Binding the strand and helix surface of the toxin RelE

The surface covered by the binder is a stretch of β-sheet flanked by helices. It offers an exposed strand edge near the N-terminus, a neighbouring helix with both charged and aliphatic side chains, and a hydrophobic patch where the sheet meets the C-terminal helix. It belongs to the addiction module toxin RelE from Rhodospirillales.

Target sequence: MQVVATRRYDRQARKLLTAEERARAELEIAAAPEAWPVIPGTGGARKARAGRGGRGKSGGARIIYFAMTARGLLILLYAYAKGKKENLSDAEKKELREIVKAIQAQG

Starting minibinder, 66 residues: GAKEKVPIRWRDEPGGEPKAPDVFVDDPRDGPRAFEQAKKQILAAPSLSDAQKFAAIIAALLRFLF

Backbone model:
Amino acid sequence: MQVVATRRYDRQARKLLTAEERARAELEIAAAPEAWPVIPGTGGARKARAGRGGRGKSGGARIIYFAMTARGLLILLYAYAKGKKENLSDAEKKELREIVKAIQAQG
Amino acid sequence: GAKEKVPIRWRDEPGGEPKAPDVFVDDPRDGPRAFEQAKKQILAAPSLSDAQKFAAIIAALLRFLF
Repeated sequence: MQVVATRRYDRQARKLLTAEERARAELEIAAAPEAWPVIPGTGGARKARAGRGGRGKSGGARIIYFAMTARGLLILLYAYAKGKKENLSDAEKKELREIVKAIQAQG
Repeated sequence: GAKEKVPIRWRDEPGGEPKAPDVFVDDPRDGPRAFEQAKKQILAAPSLSDAQKFAAIIAALLRFLF
């Protein structure tokens, strides 16, 4: 499964996760890309949970992604810490919906 | 503006390092015309499979949007 990541995801994940934790989270998502629920209002973006630090402090990281399983493509959009953000705002959901629509328009 | 080419990057596997880019394109951040040229350049790249071309086009799109 090929991976495209936004610059924002790369920056956020580097701050939140070790290389090993990031690799484990991305492999877990890729193994079952439809296992995490769709975020309502985004046209298909999903939120996965990723462990960090090995301790359960703040409950780890969240990864926002869009999977195109028929294309074998995983698109990593955002990452954030659970304790810093509970839910995406309406504006962020609208942004995601526009991004997902633009991705789907490519084919 | 200047027509400096930029590398388009994606990864062939989850958790892997970014592959060294083989494809230099018009910078999609220069606007919609540059993005359309970047897509044409990706499609013409002889070293990429069809799946890699699609991944590269999505990477170029995200650079255009973000």

A binder loop carrying R11, D12 and P14 pairs with the strand edge at target V3 and reaches across to target E26 and L27. The binder's second helix lays F54, I58 and L61 over the patch around target L73, I103 and Q106. The structures and binding effects described here may be plausible, but all are computed and none is measured. Each round applies one or more swaps to the incumbent, the best design so far. Residues belong to the binder unless identified as the target's.

Round 1. Predicted binding with R11E and A55Y worsens. In the loop, E11 keeps the backbone hydrogen bond to target V3, but the salt bridge to target E26 gives way to two neighbouring negative charges. On the second helix, Y55 adds contact with target L73 and a hydrogen bond to the backbone of target R71. Charge reversal is the likelier culprit, although the swaps are not separated.

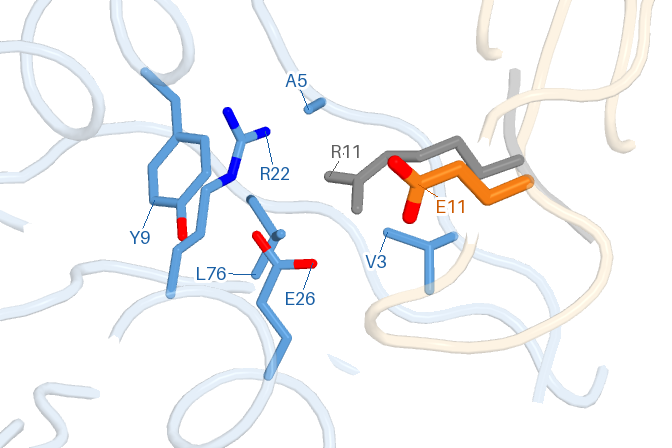
R11E near target V3, R22 and E26, with the old side chain gray, the new one orange and target residues blue. Throughout, dashed lines are the polar contacts of just the one model drawn; the discussion ignores those that don't recur across predictions.

Round 2. In terms of modelled binding, P14N with G15H and A55W is neither a gain nor a loss. P14 rests against target V3, E26, L27 and A30, whereas N14 only grazes that leucine. However, H15 meets target R22 and A23 while hydrogen bonding to target E26, and W55 reaches target L73 and the R71 backbone. Lost and added contacts may cancel, and the starting design stays.

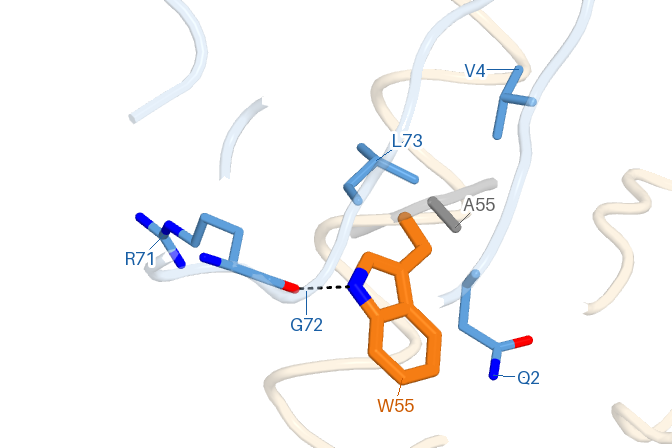
A55W beside target Q2, R71 and L73.

Round 3. Computed binding by the P14V and A59T variant resembles that of the incumbent. Valine, compact and nonpolar like proline, covers the same target residues, though G15 loses its backbone hydrogen bond to target E26. On the second helix, T59 makes less contact with target V4 than alanine does. Both sites seem to tolerate these modest changes, but neither swap is kept.

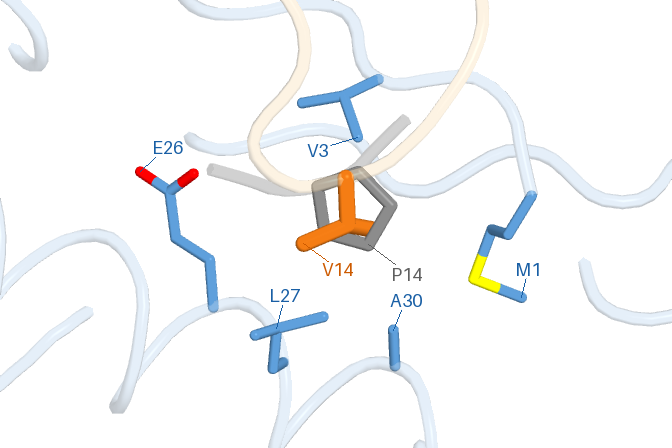
P14V among target V3, E26, L27 and A30.

Round 4. Checked in silico, P14L with F54Y and A55E looks like a severe downgrade. The model finds no reliable placement for the binder, so there are no new contacts to interpret. The swaps disturb both the loop and the second helix, where F54 ordinarily nestles among target M68, R71, L73, Q106 and G107. This round alone cannot divide the blame.

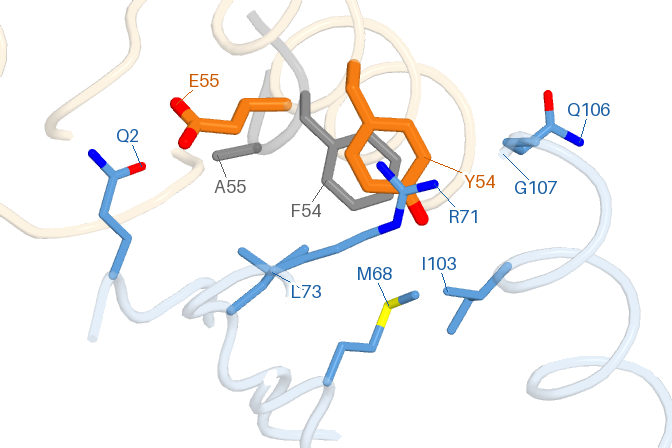
F54Y and A55E with target Q2, M68, R71, L73 and Q106.

Round 5. Should the binder carry L61Q and F66Q, its affinity is expected to hold steady. Q61 gives up target I103 but stays against target A102 and hydrogen bonds to target Q106, which loses its bond to the binder's K39. At the chain end, Q66 abandons the phenylalanine's contacts with target T6, R8, Y78 and I99. L62 and L65 settle onto target I103 and I99, perhaps compensating. The incumbent stands.

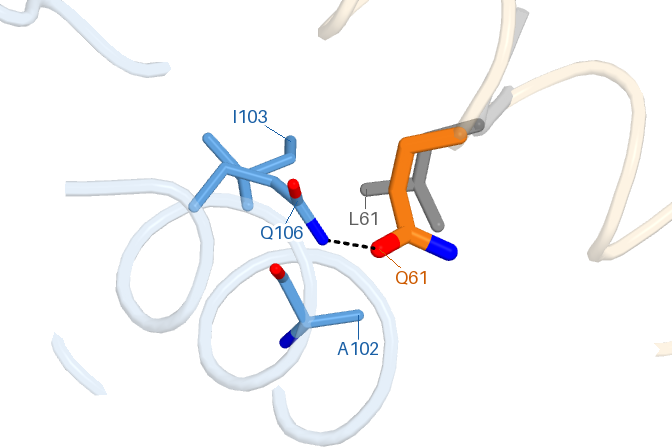
L61Q facing target A102, I103 and Q106.

Round 6. Modelled binding with R63P worsens. Neither residue holds a lasting contact with the target, and F35, L62 and L65 actually gain packing, so the contacts do not explain the loss. Position 63 lies in the second helix, however, and proline, lacking a backbone NH, may destabilize the helix that presents the binding residues.

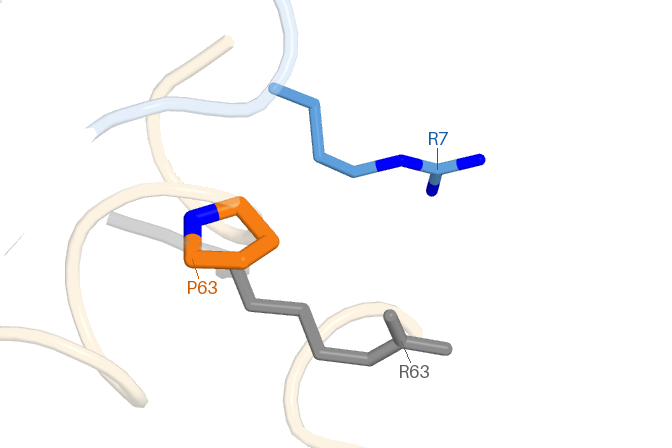
R63P near target R7.

Round 7. In terms of predicted binding, L61Y is a step backward from the incumbent. Tyrosine meets target A102, I103 and Q106 just as leucine does, but target Q106 loses its hydrogen bond to K39 and its packing with F54 and I57. The larger ring appears to fit at its neighbours' expense, despite a new contact between L62 and target I103.

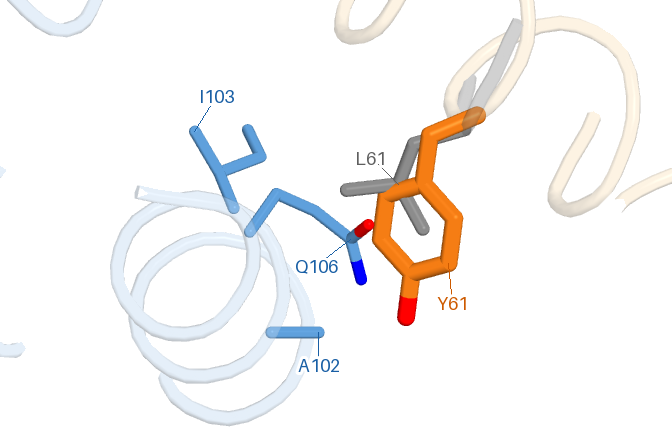
L61Y against target A102, I103 and Q106.

Round 8. Computed binding by the I58V and A59V variant matches that of the incumbent. The shorter V58 no longer reaches target I75 but retains target L73 and I103, while V59 sits on target V4 as alanine does. The middle of this helix seems to accept small shifts in aliphatic bulk. Neither swap is carried forward.

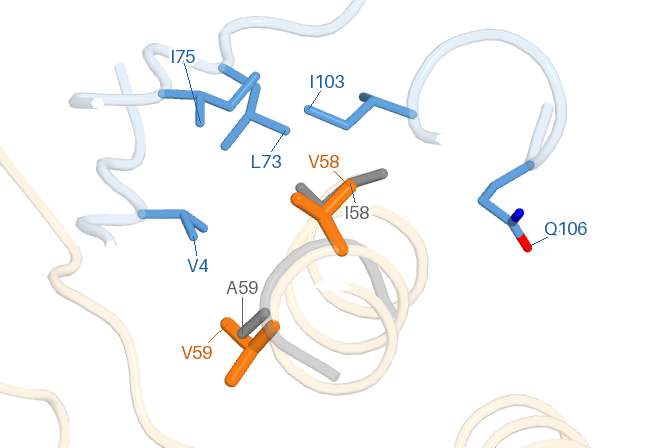
I58V and A59V with target V4, L73, I75 and I103.

Round 9. Evaluated in silico, F54I with L61F looks like a major downgrade. I54 only brushes target M68, R71 and L73, and F61 retains just target A102. The binder shifts, bringing I8 and R9 onto the target's N-terminal strand and breaking the bond from K39 to target Q106. Losing a broad ring at 54 and adding one at 61 could each contribute, the latter echoing L61Y.

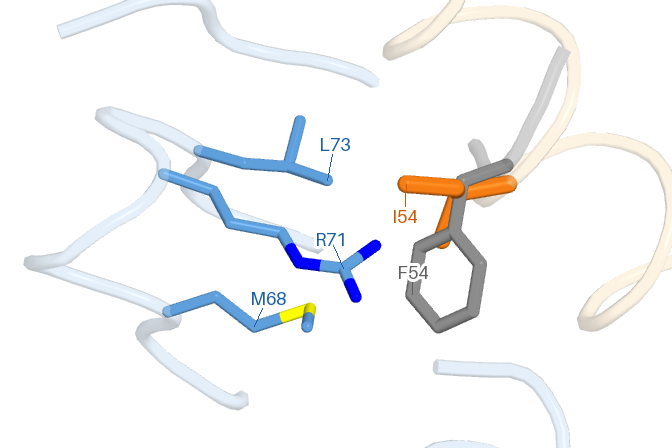
F54I near target M68, R71 and L73, with the old binder laid onto the new pose.

Round 10. Should the binder carry D12E, its affinity is predicted to rise. Aspartate in this loop already hydrogen bonds to target Q2. Glutamate preserves that bond and also lies against the glutamine. Since the charge is unchanged, the benefit probably comes from the reach and contact surface of the extra methylene. The D12E design becomes the incumbent.

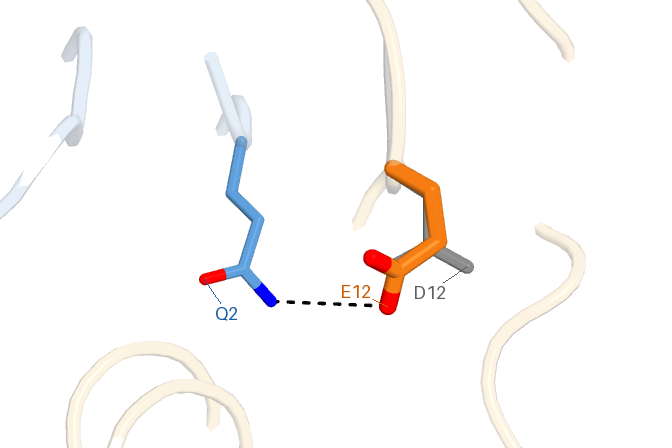
D12E beside target Q2.

Round 11. Predicted binding with P14A holds. Alanine keeps contact with target E26 and L27 but relinquishes target V3 and A30, and the G15 backbone lets go of target E26. Neither the proline ring nor that hydrogen bond seems essential. With no advantage, the swap is set aside.

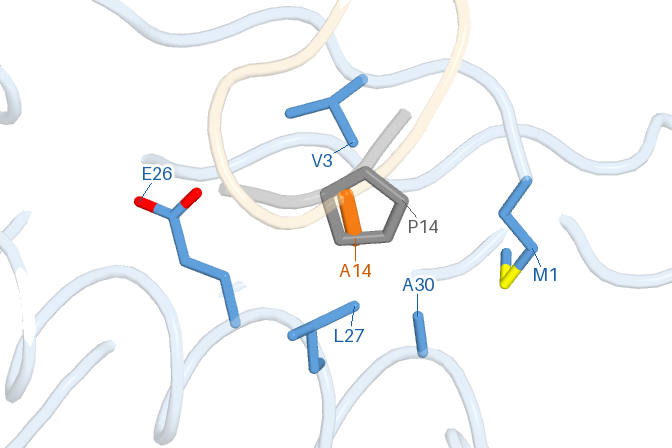
P14A with target V3, E26, L27 and A30.

Round 12. In terms of computed binding, R11K is neither a gain nor a loss. Lysine reproduces arginine's backbone bond and packing with target V3, its salt bridge to target E26, and its proximity to the like charge of target R22. A positive charge on a long side chain appears sufficient, with no special need for guanidinium. The incumbent is unchanged.

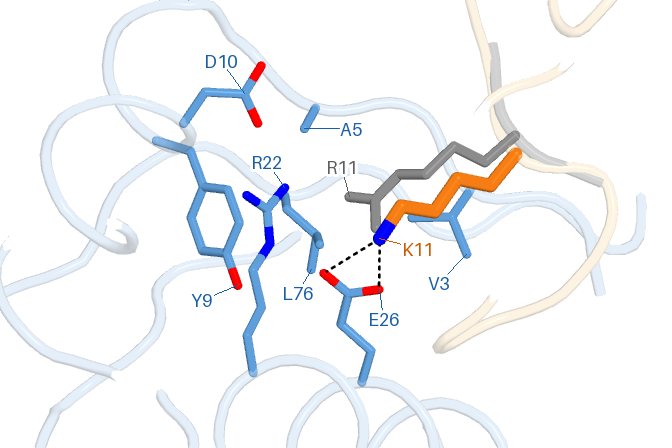
R11K near target V3, R22 and E26.

Round 13. Modelled binding by the variant combining R11K and P14A resembles that of the incumbent. K11 maintains the salt bridge to target E26, while G15 again loses its bond there. A14 now packs only against target L27 but forms a main-chain hydrogen bond with target M1. The loop apparently trades one attachment for another of similar worth, and the incumbent remains.

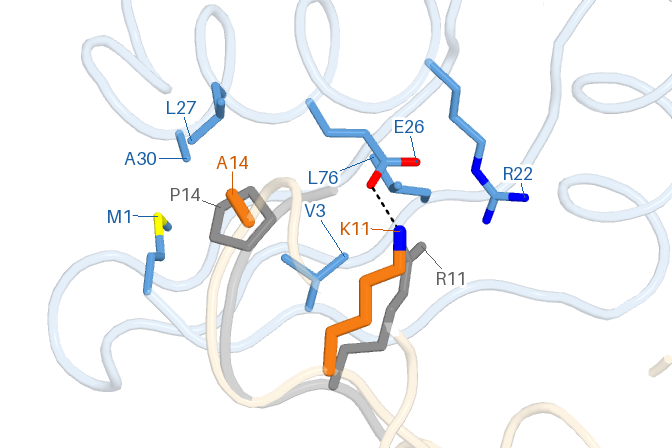
R11K and P14A with target M1, V3, E26 and L27.

Round 14. Checked in silico, R11Y with A55I looks like a downgrade. Y11 keeps the pairing with target V3 but cannot form the salt bridge to target E26. I55 presses against target Q2 and L73, which alanine only skims in the incumbent, and K39 loses its bond to target Q106. As in round 1, added bulk at 55 seems unable to replace the positive charge at 11, though neither swap is tested alone.

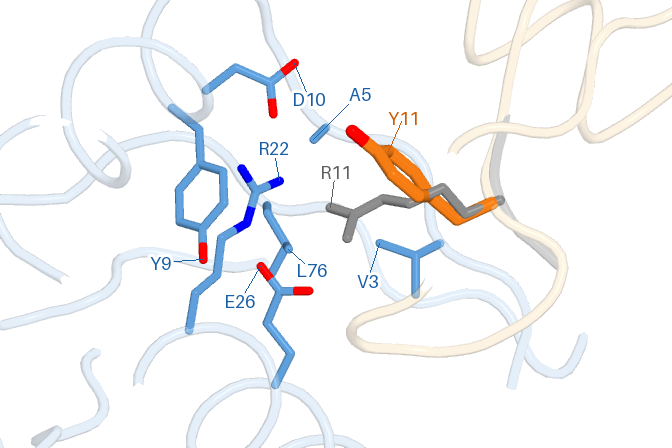
R11Y near target V3, R22 and E26.

Round 15. Should the binder carry P14L, its affinity is expected to fall sharply. Leucine retains target L27 and A30 and reaches target M1, but leaves target V3 and E26. The G15 bond to target E26 also disappears. Alanine suffers similar losses harmlessly, so these contacts hardly account for the drop. Leucine may be too bulky for a site that tolerates alanine, valine and asparagine, and it may have contributed to the loss in round 4.

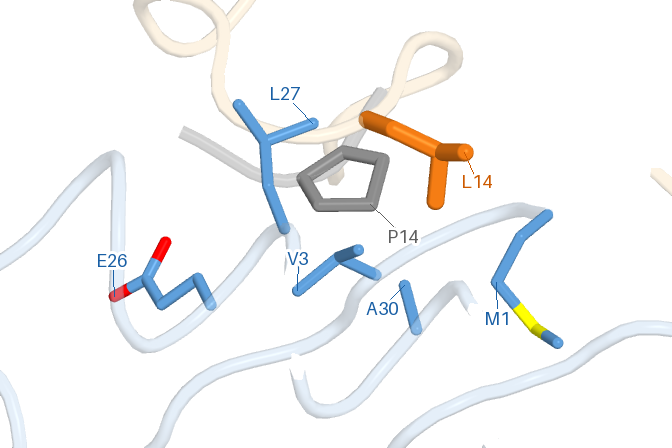
P14L among target M1, V3, E26, L27 and A30.

Round 16. Predicted binding with R11K, P14A and L43E improves. The loop swaps make the same contacts as in round 13, where they are neutral, which points to L43E as the difference in this background. Yet position 43, on the first helix, has no persistent target contact before or after. Elsewhere, F35, A55 and R63 gain packing with target Q106, Q2 and R7, respectively. R29 no longer sits near the like charge of target R7, and I58 loses target I75. The effect may be an indirect adjustment of the helices. All three swaps join D12E in the incumbent.

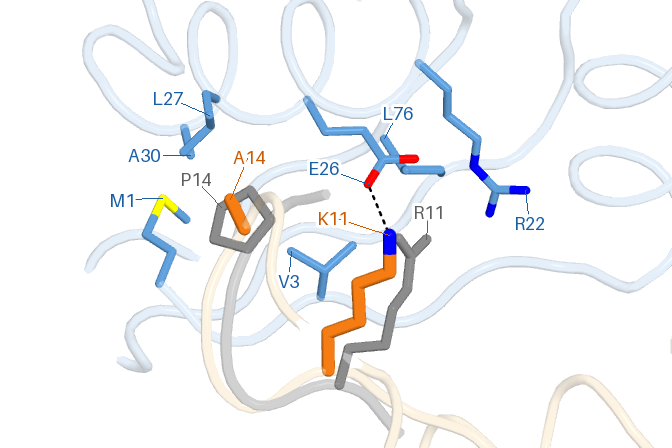
R11K and P14A beside target M1, V3, R22, E26 and L27.

Round 17. In terms of modelled binding, L62M is level with the incumbent. Near the end of the second helix, methionine keeps leucine's contact with target T6 and extends to target I99 and I103. W10 gains target V4, but packing is lost between K11 and target V3 and between L61 and target Q106. The flexible side chain seems merely to redistribute contact, so L62 stays.

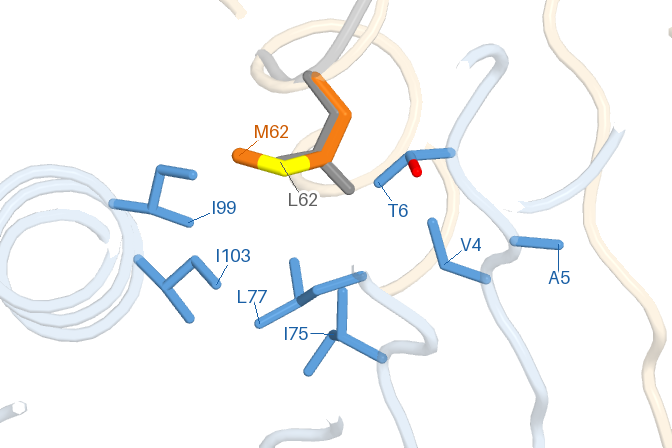
L62M among target T6, I99 and I103.

Round 18. Computed binding by the A56I and L65V variant surpasses that of the incumbent. Both positions lie in the second helix, and neither engages the target consistently, before or after. W10, A55 and L62 gain packing with target V4, L73 and A5, respectively, while I57 and L61 withdraw from target Q106. The helix may settle more favorably against the sheet, but the contacts give no direct explanation and neither swap can take sole credit. Both are carried forward.

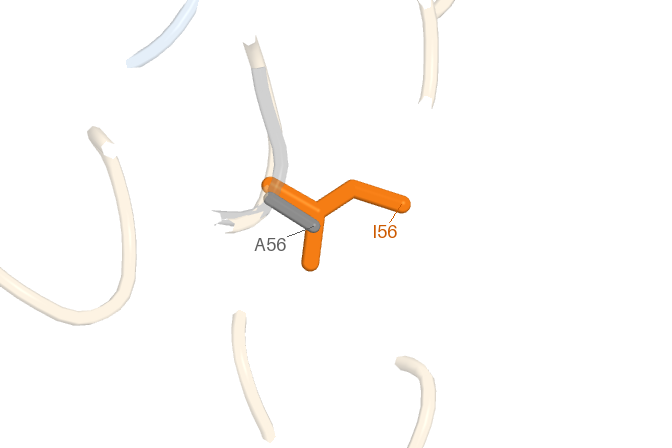
A56I, with no target residue close enough to be drawn.

Round 19. Evaluated in silico, E13M with K39L looks like a steep downgrade. E13 scarcely meets the target, whereas M13 spreads over target M1, V3, E26, L27 and A30 and takes over A14's backbone bond to target M1. On the first helix, L39 cannot supply lysine's hydrogen bond to target Q106. That bond is also lost without penalty in round 5, so it is an incomplete explanation. Rearrangement of the loop, or the replacement of two charged residues by hydrophobic ones, may matter too. Neither swap is kept.

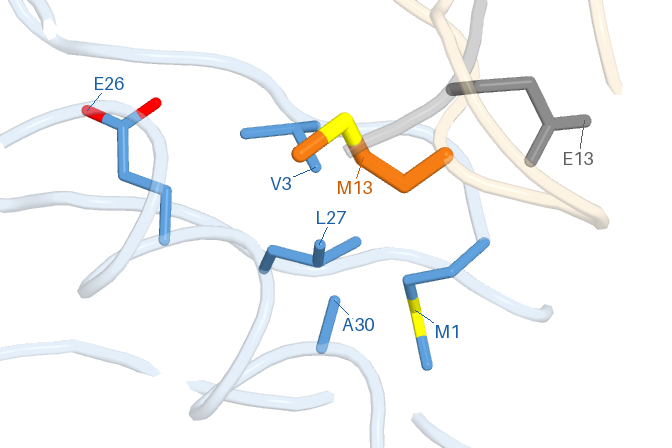
E13M among target M1, V3, E26, L27 and A30.

The best design overall is the incumbent from round 18, which carries R11K, D12E, P14A, L43E, A56I and L65V. It is predicted to bind far better than the starting design, and its interface is modelled with confidence.

Final sequence: GAKEKVPIRWKEEAGGEPKAPDVFVDDPRDGPRAFEQAKKQIEAAPSLSDAQKFAIIIAALLRFVF

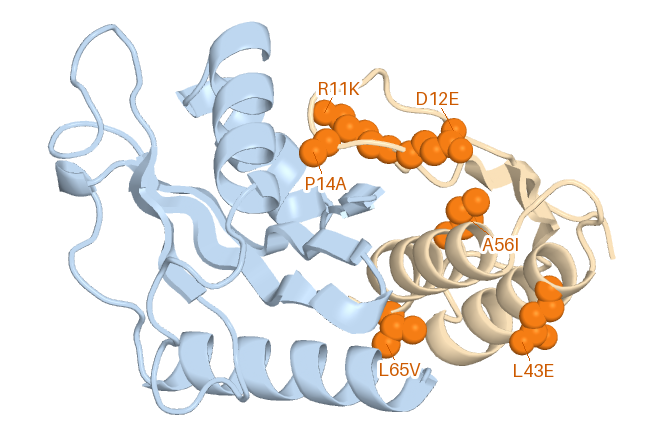
The whole final complex, with the target pale blue, the binder pale orange and side chains that differ from the start as orange spheres.

At the target's strand edge, the predictions favor a loop that pairs its backbone with target V3 and offers a positive charge to target E26. Lysine or arginine serves at position 11, whereas the variants carrying glutamate or tyrosine fare worse. Position 14, beside target L27, suits a compact residue such as alanine, proline or valine, and leucine is best avoided. Glutamate is preferred to aspartate at 12, although its contact with target Q2 is not a steady feature of the final model.

On the hydrophobic patch, the predictions favor retaining F54 among target M68, R71 and L73, a branched aliphatic residue at 58 against target L73 and I103, and a small residue at 59 over target V4. Position 61 accepts leucine or glutamine beside target A102, and position 62 accepts leucine or methionine beside target T6. Aromatic rings at 61 and proline at 63 are disfavored, as is the combination of M13 and L39. The best design keeps K39 bonded to target Q106 and carries E43, I56 and V65 outside the direct interface. For this target, predicted affinity seems to depend more on how the loop and helices are seated than on enlarging the side chains that touch it.